# Side-chain changes in a minibinder for an AsnC-family regulator

The starting design is a 78-residue minibinder that takes up no reliable position on its target, an AsnC-family transcriptional regulator from Cytophagales. None of these binders has been made or assayed, so structures and binding outcomes alike are computed.

Target sequence: MMDKLNWSILKLLQENARLSYVEIGKQVGLSAPAVAERIARMEEKGLIEHYRACLNLSEIGLPLTAFVSLKVRVGKLDELLRLVPDLPEIYECHRVTGNECLIMKAALRSPAQLEQLINKLMEYGEPTTSVILSSPVSHKVFQDPRAALSE

Starting sequence: GRPNRPIHTIRFDFAPSVSDAKLEEAIELVEHYIRRQAEGPINGKDAPYAVRFELTVNKDSALAARLEALVREFEAAQ

A model of the two together, with the target as the first chain:
């Protein structure tokens, strides 16, 4: 990974990406143009992938969140993988080890919407829904992994 | 007999510390499926899948007892 200054910039951006380059520079001891250049290089190399707002799903009317796992029926996986991106209820989907298994995260208005989602998925396999009770860790600020190996 | 329908399993595994709000959410979900079961075939067709609840609740409260009773009611009507 990059030098210590880049990690300090990354920490600040992960905590609040709306900080100005001037404010970041004051905190890490760089000019705003130097901060801008470092950030631009990290974006160009793909080290910073996206800047996103994080939403409170309950406050926008999606209070029911759940994992939906699906043991996919033989021969149905490719079709299902083309369908899932078009399902607005699904905001994460991961293909996991095992016999053609998908694990998905869904955000839903109501039990009726869960039923509607399951109706769409049922021809592809047997779903199991585990309703999310709490999320003690949702977004982790990553630090230099080599710091744990410190001399 | 009839062909087997695929199964949707819904799991609730509640710690004793579960809030009343989360118990009420589970109750609402089970009540939804009790109502759907009571509706019977729609347009002459059976529902496209069966639902199975897997419930563990370790809380001695009226809401927990109601949730357990609702799941038993759902299972008995199948």
């Amino acid at each position: 990974m990059m030098d210590k200054l880049n990690w300090s910039i990354l920490k600040l951006l992960q905590e609040n990406a709306r900080l100005s380059y001037v404010e970041i520079g004051k905190q890490v001891g760089l000019s705003a143009p130097a901060v801008a250049e470092r950030i631009a290089r990290m974006e160009e190399k793909g080290l910073i992938e996206h800047y996103r707002a994080c939403l409170n799903l309950s406050e926008i009317g999606l209070p029911l969140t759940a994992f939906v796992s699906l043991k996919v029926r033989v021969g149905k996986l490719d079709e299902l993988l083309r369908l899932v991106p078009d399902l607005p209820e699904i905001y994460e989907c991961h293909r996991v080890t095992g016999n053609e298994c998908l694990i998905m995260k869904a955000a839903l208005r109501s039990p009726a919407q869960l039923e509607q989602l399951i109706n769409k998925l049922m021809e592809y396999g047997e779903p199991t829904t585990s309703v999310i009770l709490s999320s003690p860790v949702s977004h982790k600020v990553f630090q230099d992994p080599r710091a744990a190996l410190s001399e | 007999g009839r062909p087997n329908r695929p199964i949707h399993t819904i799991r609730f595994d509640f710690a004793p510390s579960v809030s009343d709000a989360k118990l009420e959410e589970a109750i609402e979900l089970v009540e939804h499926y009790i109502r759907r079961q009571a509706e019977g075939p729609i347009n002459g067709k059976d529902a496209p899948y069966a639902v199975r609840f897997e419930l563990t609740v370790n809380k001695d409260s009226a809401l927990a007892a109601r949730l357990e009773a609702l799941v038993r009611e759902f299972e008995a009507a199948q």

Each step alters the parent, the best design so far. Residues belong to the binder unless labelled as the target's.

## Step 1: D to T at position 13, L to K at 29, H to Y at 32

D13 lies in the first strand and L29 and H32 in the first helix, all without assignable contacts. In the modelled complex, the variant binds less favorably than the parent and is dropped. Its placement is still uncertain, so contacts cannot explain the loss.

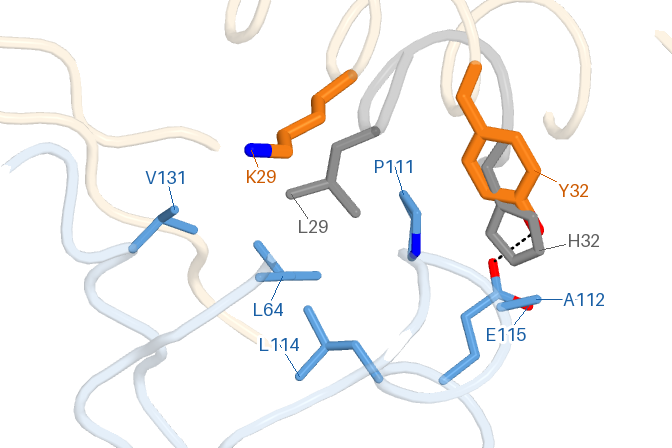
L to K at position 29 and H to Y at 32 near target P111, L114 and E115, with old side chains gray, new ones orange and target residues blue. Dashes in these pictures mark polar contacts in a single prediction; the discussion ignores those that don't recur across predictions.

## Step 2: P to V at position 41

P41 is a loop residue with no defined partner. Valine here is a large predicted upgrade to binding and is carried forward. The binder now has a defined position, although V41 only grazes target E115. Removing proline's backbone constraint may let the loop adopt a better-fitting shape.

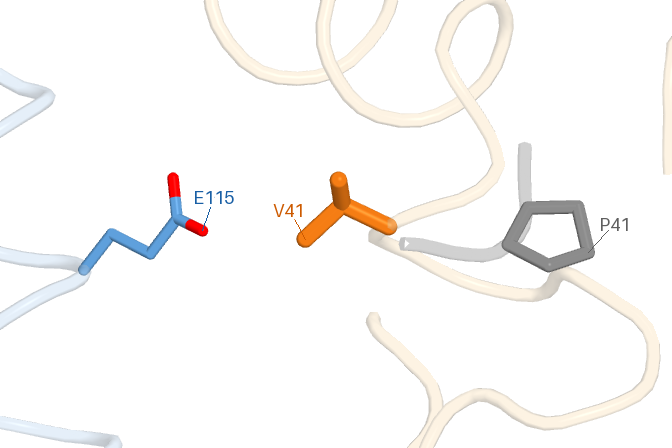
P to V at position 41 near target E115, with the old binder superimposed on the new pose.

## Step 3: H to L at position 32

H32 rests against target P111 and A112 and hydrogen-bonds to target E115. With leucine, predicted binding moves sharply downward, and the parent stays. L32 touches target P111 and E115 without the hydrogen bond, and P6, H8 and E25 lose contacts elsewhere. Histidine's polar ring probably helps seat the whole binder.

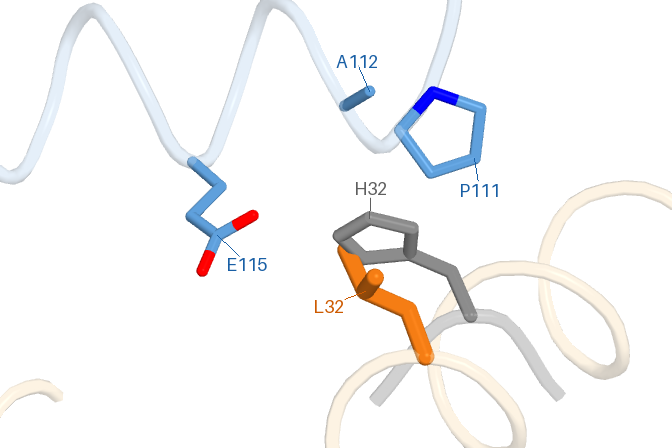
H to L at position 32, with target P111, A112 and E115.

## Step 4: F to L at position 12

F12, in the first strand, lies against target V131. With leucine, the binder is predicted to bind more readily and becomes the parent. L12 scarcely reaches target V131, while I7 loses a backbone hydrogen bond to target E126 and L29 leaves target L114. These contacts do not account for the gain.

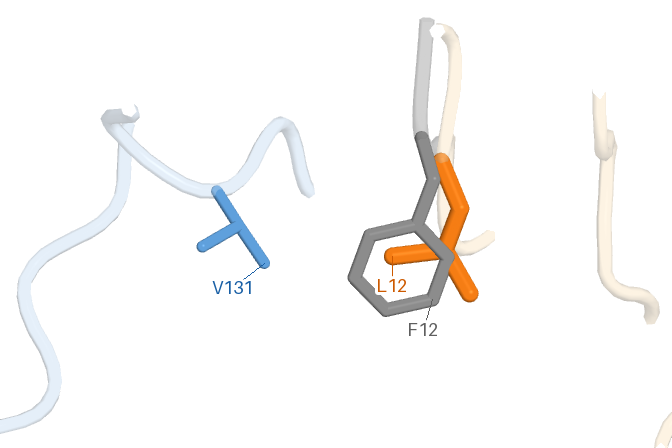
F to L at position 12, with target V131.

## Step 5: H to I at position 8, K to R at 22

Strand residue H8 nestles among target L114, I118, P127 and T129, hydrogen-bonding to the last. Helix residue K22 bonds to the backbone of target I132 and touches target L133. The computed result is a large loss of binding, and the pair is rejected. The binder no longer sits reliably anywhere. Losing the well-connected histidine is the likelier cause, though neither change is isolated.

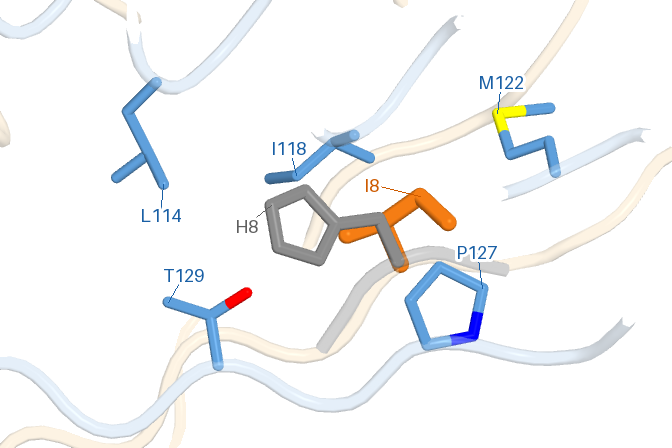
H to I at position 8, with target L114, I118, P127 and T129.

## Step 6: K to A at position 22, E to Y at 28

K22 meets target I132 and L133, while E28, further along the helix, brushes target P111. Under these changes, the interaction is expected to be about the same, so the parent stays. A22 keeps contact with target L133 but loses the hydrogen bond, and Y28 leans on target P111. That bond may be dispensable, or the added packing may offset it.

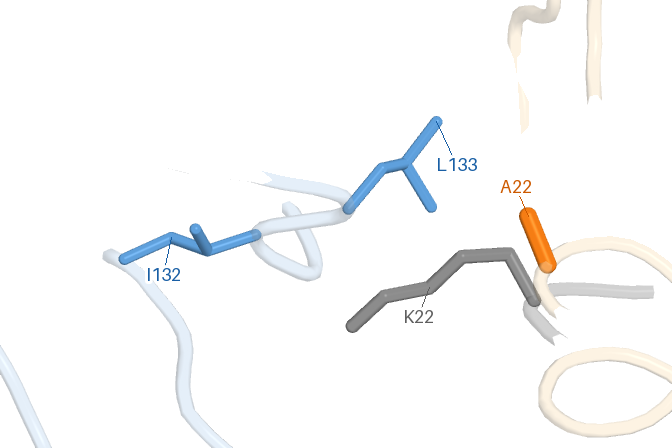
K to A at position 22, with target I132 and L133.

## Step 7: P to R at position 6, R to N at 11

Loop residue P6 touches target M122 and E126. Strand residue R11 contacts target T128 and pairs its backbone with target T129. The modelled variant binds about as favorably as the parent and is set aside. R6 bonds to the backbone of target M122 but approaches the like-charged target R73, effects that may cancel. N11 preserves the pairing and touches target S130.

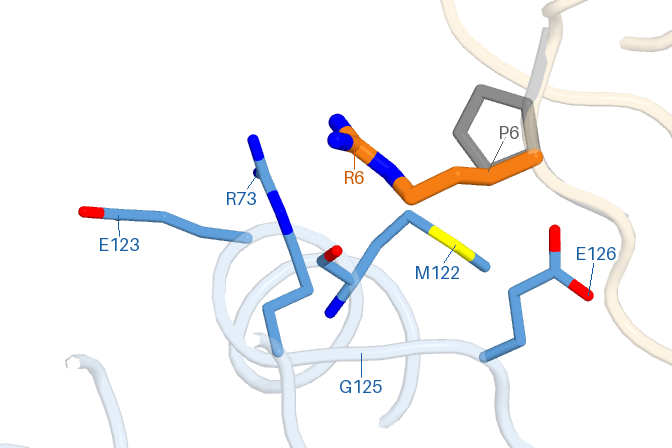
P to R at position 6, with target R73, M122 and E126.

## Step 8: I to R at position 7, T to V at 9

In the strand, I7 skims target M122, E126 and P127, while T9 pairs with target P127 and T129 and touches target T128. Together the changes are roughly neutral for predicted binding and are not kept. R7 and V9 repeat those contacts, plausibly because position 7 is peripheral and position 9 bonds through its backbone.

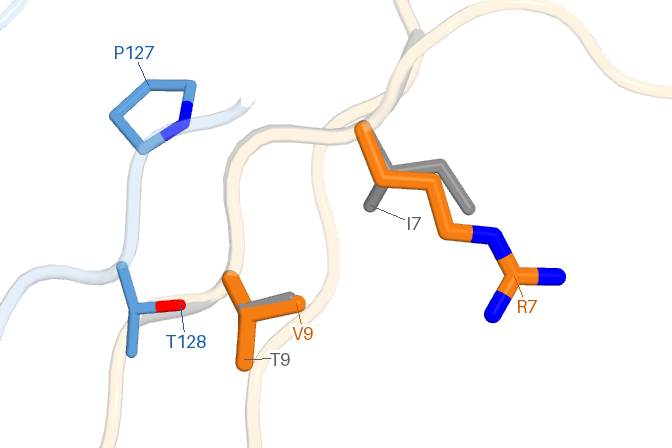
I to R at position 7 and T to V at 9, with target P127 and T128.

## Step 9: T to V at position 9, F to V at 14

T9 pairs with the target backbone, and F14, in the same strand, lies against target L133. Predicted binding moves upward, and both changes are kept. V9 retains the pairing, while V14 hardly reaches target L133. However, V18 now meets that residue, and target V131 gains backbone bonding with R11 and packing with L12. Less bulk at position 14 may let the strands close together.

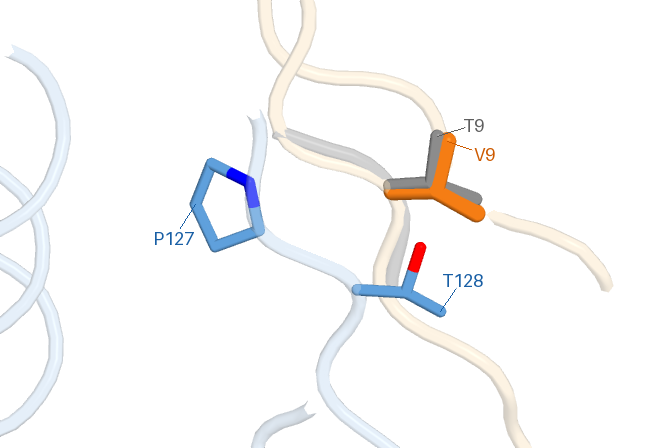
T to V at position 9, with target P127 and T128.

## Step 10: R to N at position 11, E to L at 25, I to P at 42

R11 touches target T128, helix residue E25 meets target P63, and loop residue I42 contacts target E115. So altered, the binder is predicted to bind far less readily, and the parent stays. N11 keeps its backbone pairing and bonds to target S130, L25 shifts to target L64, and P42 has no lasting contact. Proline may distort the loop, but its effect is not separated from the others.

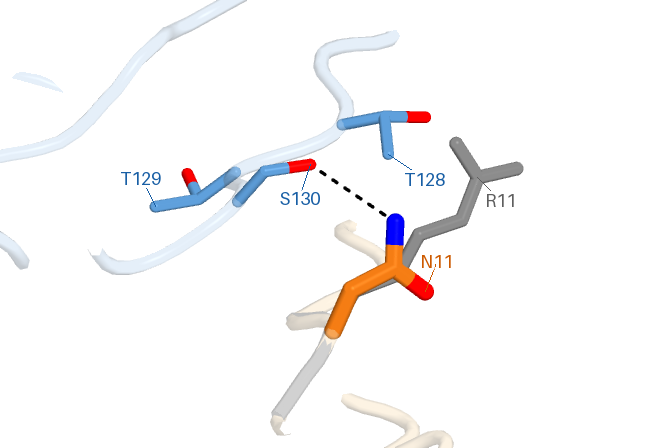
R to N at position 11, with target T128, T129 and S130.

## Step 11: V to A at position 9, I to A at 10

V9 lies against target T128, and its strand neighbor I10 lightly touches target T129 and V131. The result is a large computed loss relative to the parent, which is retained. A9 keeps the same contacts and A10 still grazes target T129, so the interface explains little. Alanines may weaken the strand or the binder's own core.

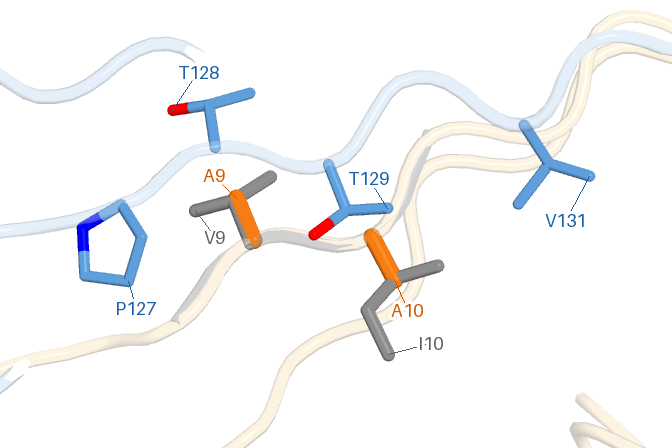
V to A at position 9 and I to A at 10, with target P127, T128, T129 and V131.

## Step 12: V to T at position 9

V9 pairs with target P127 and T129 beside target T128. With threonine restored, the interaction is expected to be essentially unaffected, and the parent stays. T9 makes the same contacts, which suggests that position 14 supplies the gain in step 9.

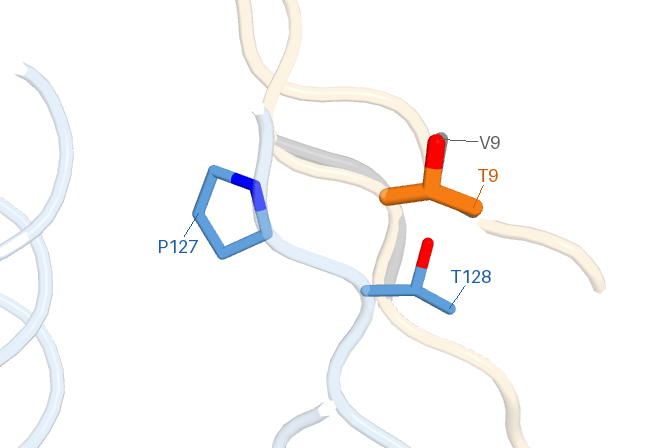
V to T at position 9, with target P127 and T128.

## Step 13: S to D at position 17

Loop residue S17 has no persistent target partner. In the modelled complex, the aspartate variant binds about as favorably as the parent and is not kept. D17 hydrogen-bonds to target S134, perhaps gaining little over its bonds to water.

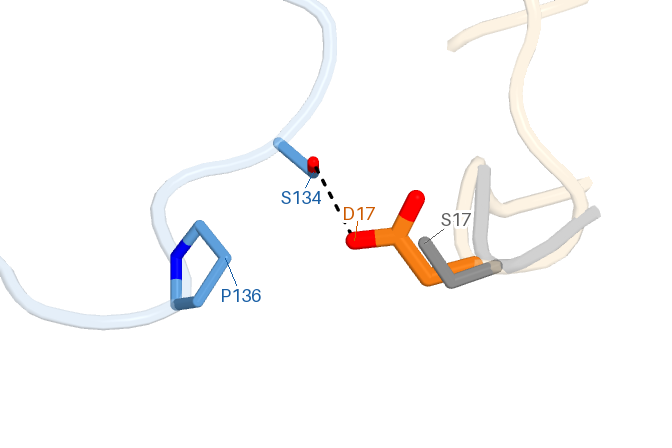
S to D at position 17, with target S134 and P136.

## Step 14: V to I at position 9

V9 rests on target T128 within the paired strands. Isoleucine counts as a neutral change for predicted binding, leaving the parent in place. I9 preserves both packing and pairing. Threonine, valine and isoleucine all branch at the beta carbon, which probably suits this strand.

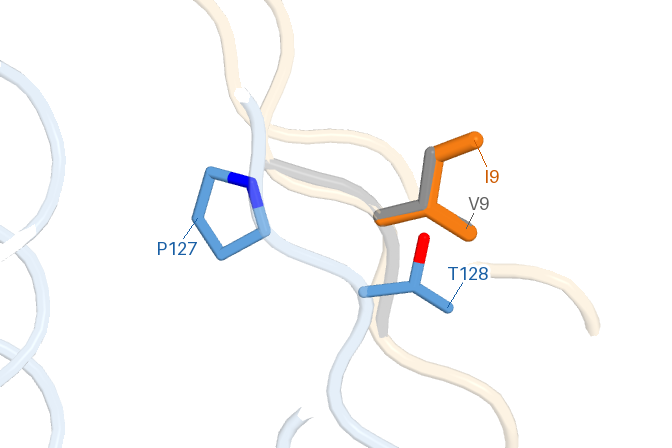
V to I at position 9, with target P127 and T128.

## Step 15: Y to V at position 49

Loop residue Y49 covers target I118 and M122 and hydrogen-bonds to target N119. With valine, predicted binding moves downward, and the change is dropped. V49 reaches only target M122, apparently lacking the length and hydroxyl needed to span this target helix.

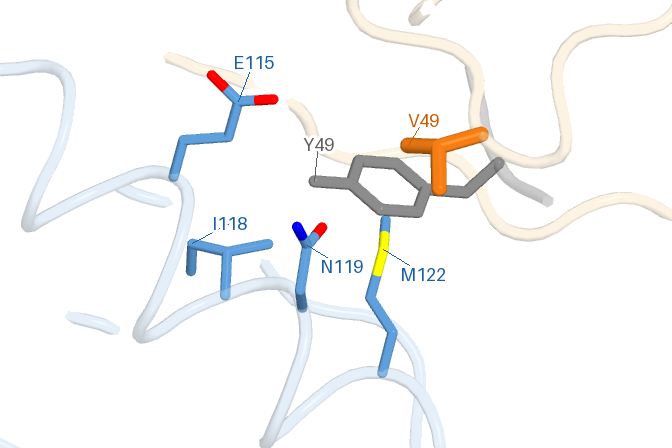
Y to V at position 49, with target I118, N119 and M122.

## Step 16: P to R at position 6, I to K at 7, V to T at 9

P6 touches target M122 and E126, I7 skims target E126 and P127, and V9 pairs with the target strand. The altered binder is predicted to bind much as before, so the parent stays. K7 remains peripheral and T9 keeps the pairing. R6 again bonds to the backbone of target M122, possibly offset by repulsion from target R73.

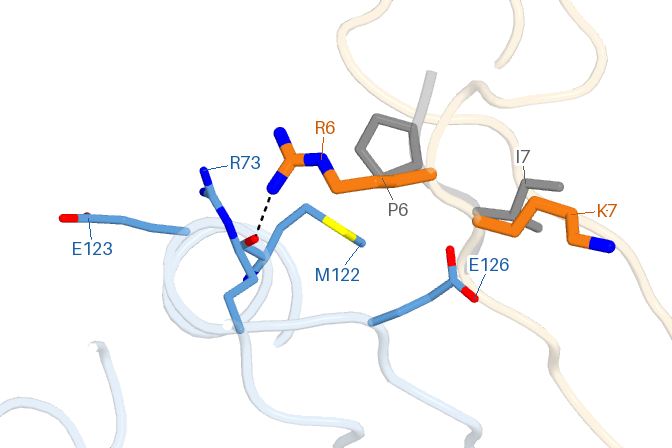
P to R at position 6 and I to K at 7, with target R73, M122 and E126.

## Step 17: V to T at position 9, S to D at 17, E to L at 25

V9 pairs with the target strand, S17 lacks a steady partner, and E25 touches target P63. The computed result is a gain over the parent, and all three changes are kept. T9 holds the pairing, D17 bonds to target S134, and L25 settles against target L64, while H8, E28 and Y33 gain contacts along the target helix. The first two changes are neutral alone, so the hydrophobic leucine contact is a plausible cause, though a joint effect remains possible.

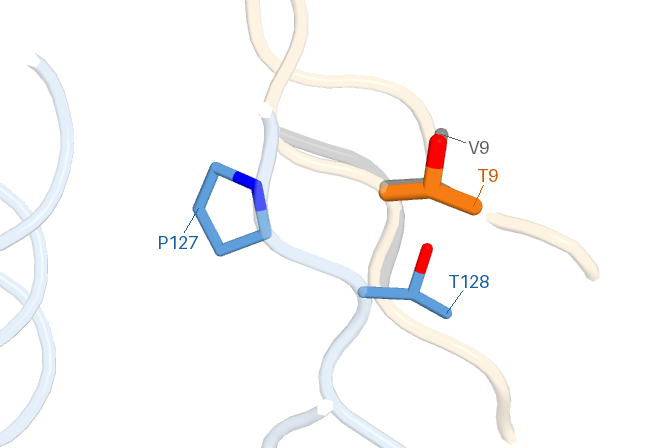
V to T at position 9, with target P127 and T128.

## The resulting design

The step 17 variant is the best overall, with far better predicted binding than the start. It carries L12, V14, D17, L25 and V41.

Final sequence: GRPNRPIHTIRLDVAPDVSDAKLELAIELVEHYIRRQAEGVINGKDAPYAVRFELTVNKDSALAARLEALVREFEAAQ

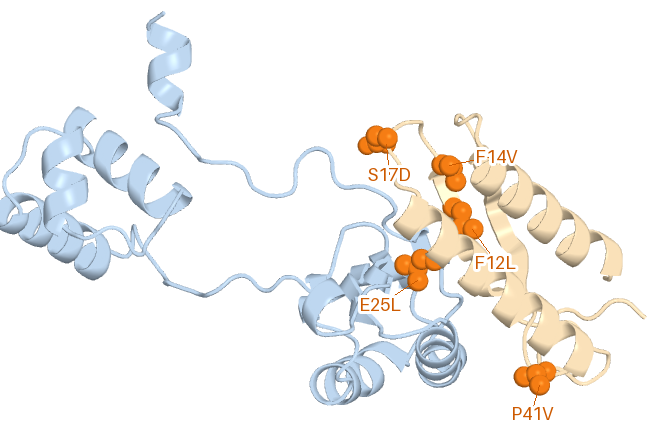
The final complex, with the target pale blue, the binder pale orange and side chains that differ from the start as orange spheres.

## What the target wants

The predictions favor a binder strand whose positions 9 and 11 pair with the backbone of target P127, T129 and V131. They support a beta-branched residue at 9, isoleucine at 10, and aliphatic side chains smaller than phenylalanine at 12 and probably 14.

Along the target helix, they favor rings that both pack and hydrogen-bond: H8 beside target L114 and I118, H32 at target E115, and Y49 at target N119. R36 adds a salt bridge to target E115, while hydrophobic V18 and L25 meet target L133 and L64, respectively.

Positions 6 and 7 appear tolerant. The predictions argue against proline at 41 and possibly 42, alanines at 9 and 10 together, and aliphatic replacements for H32, Y49 and probably H8.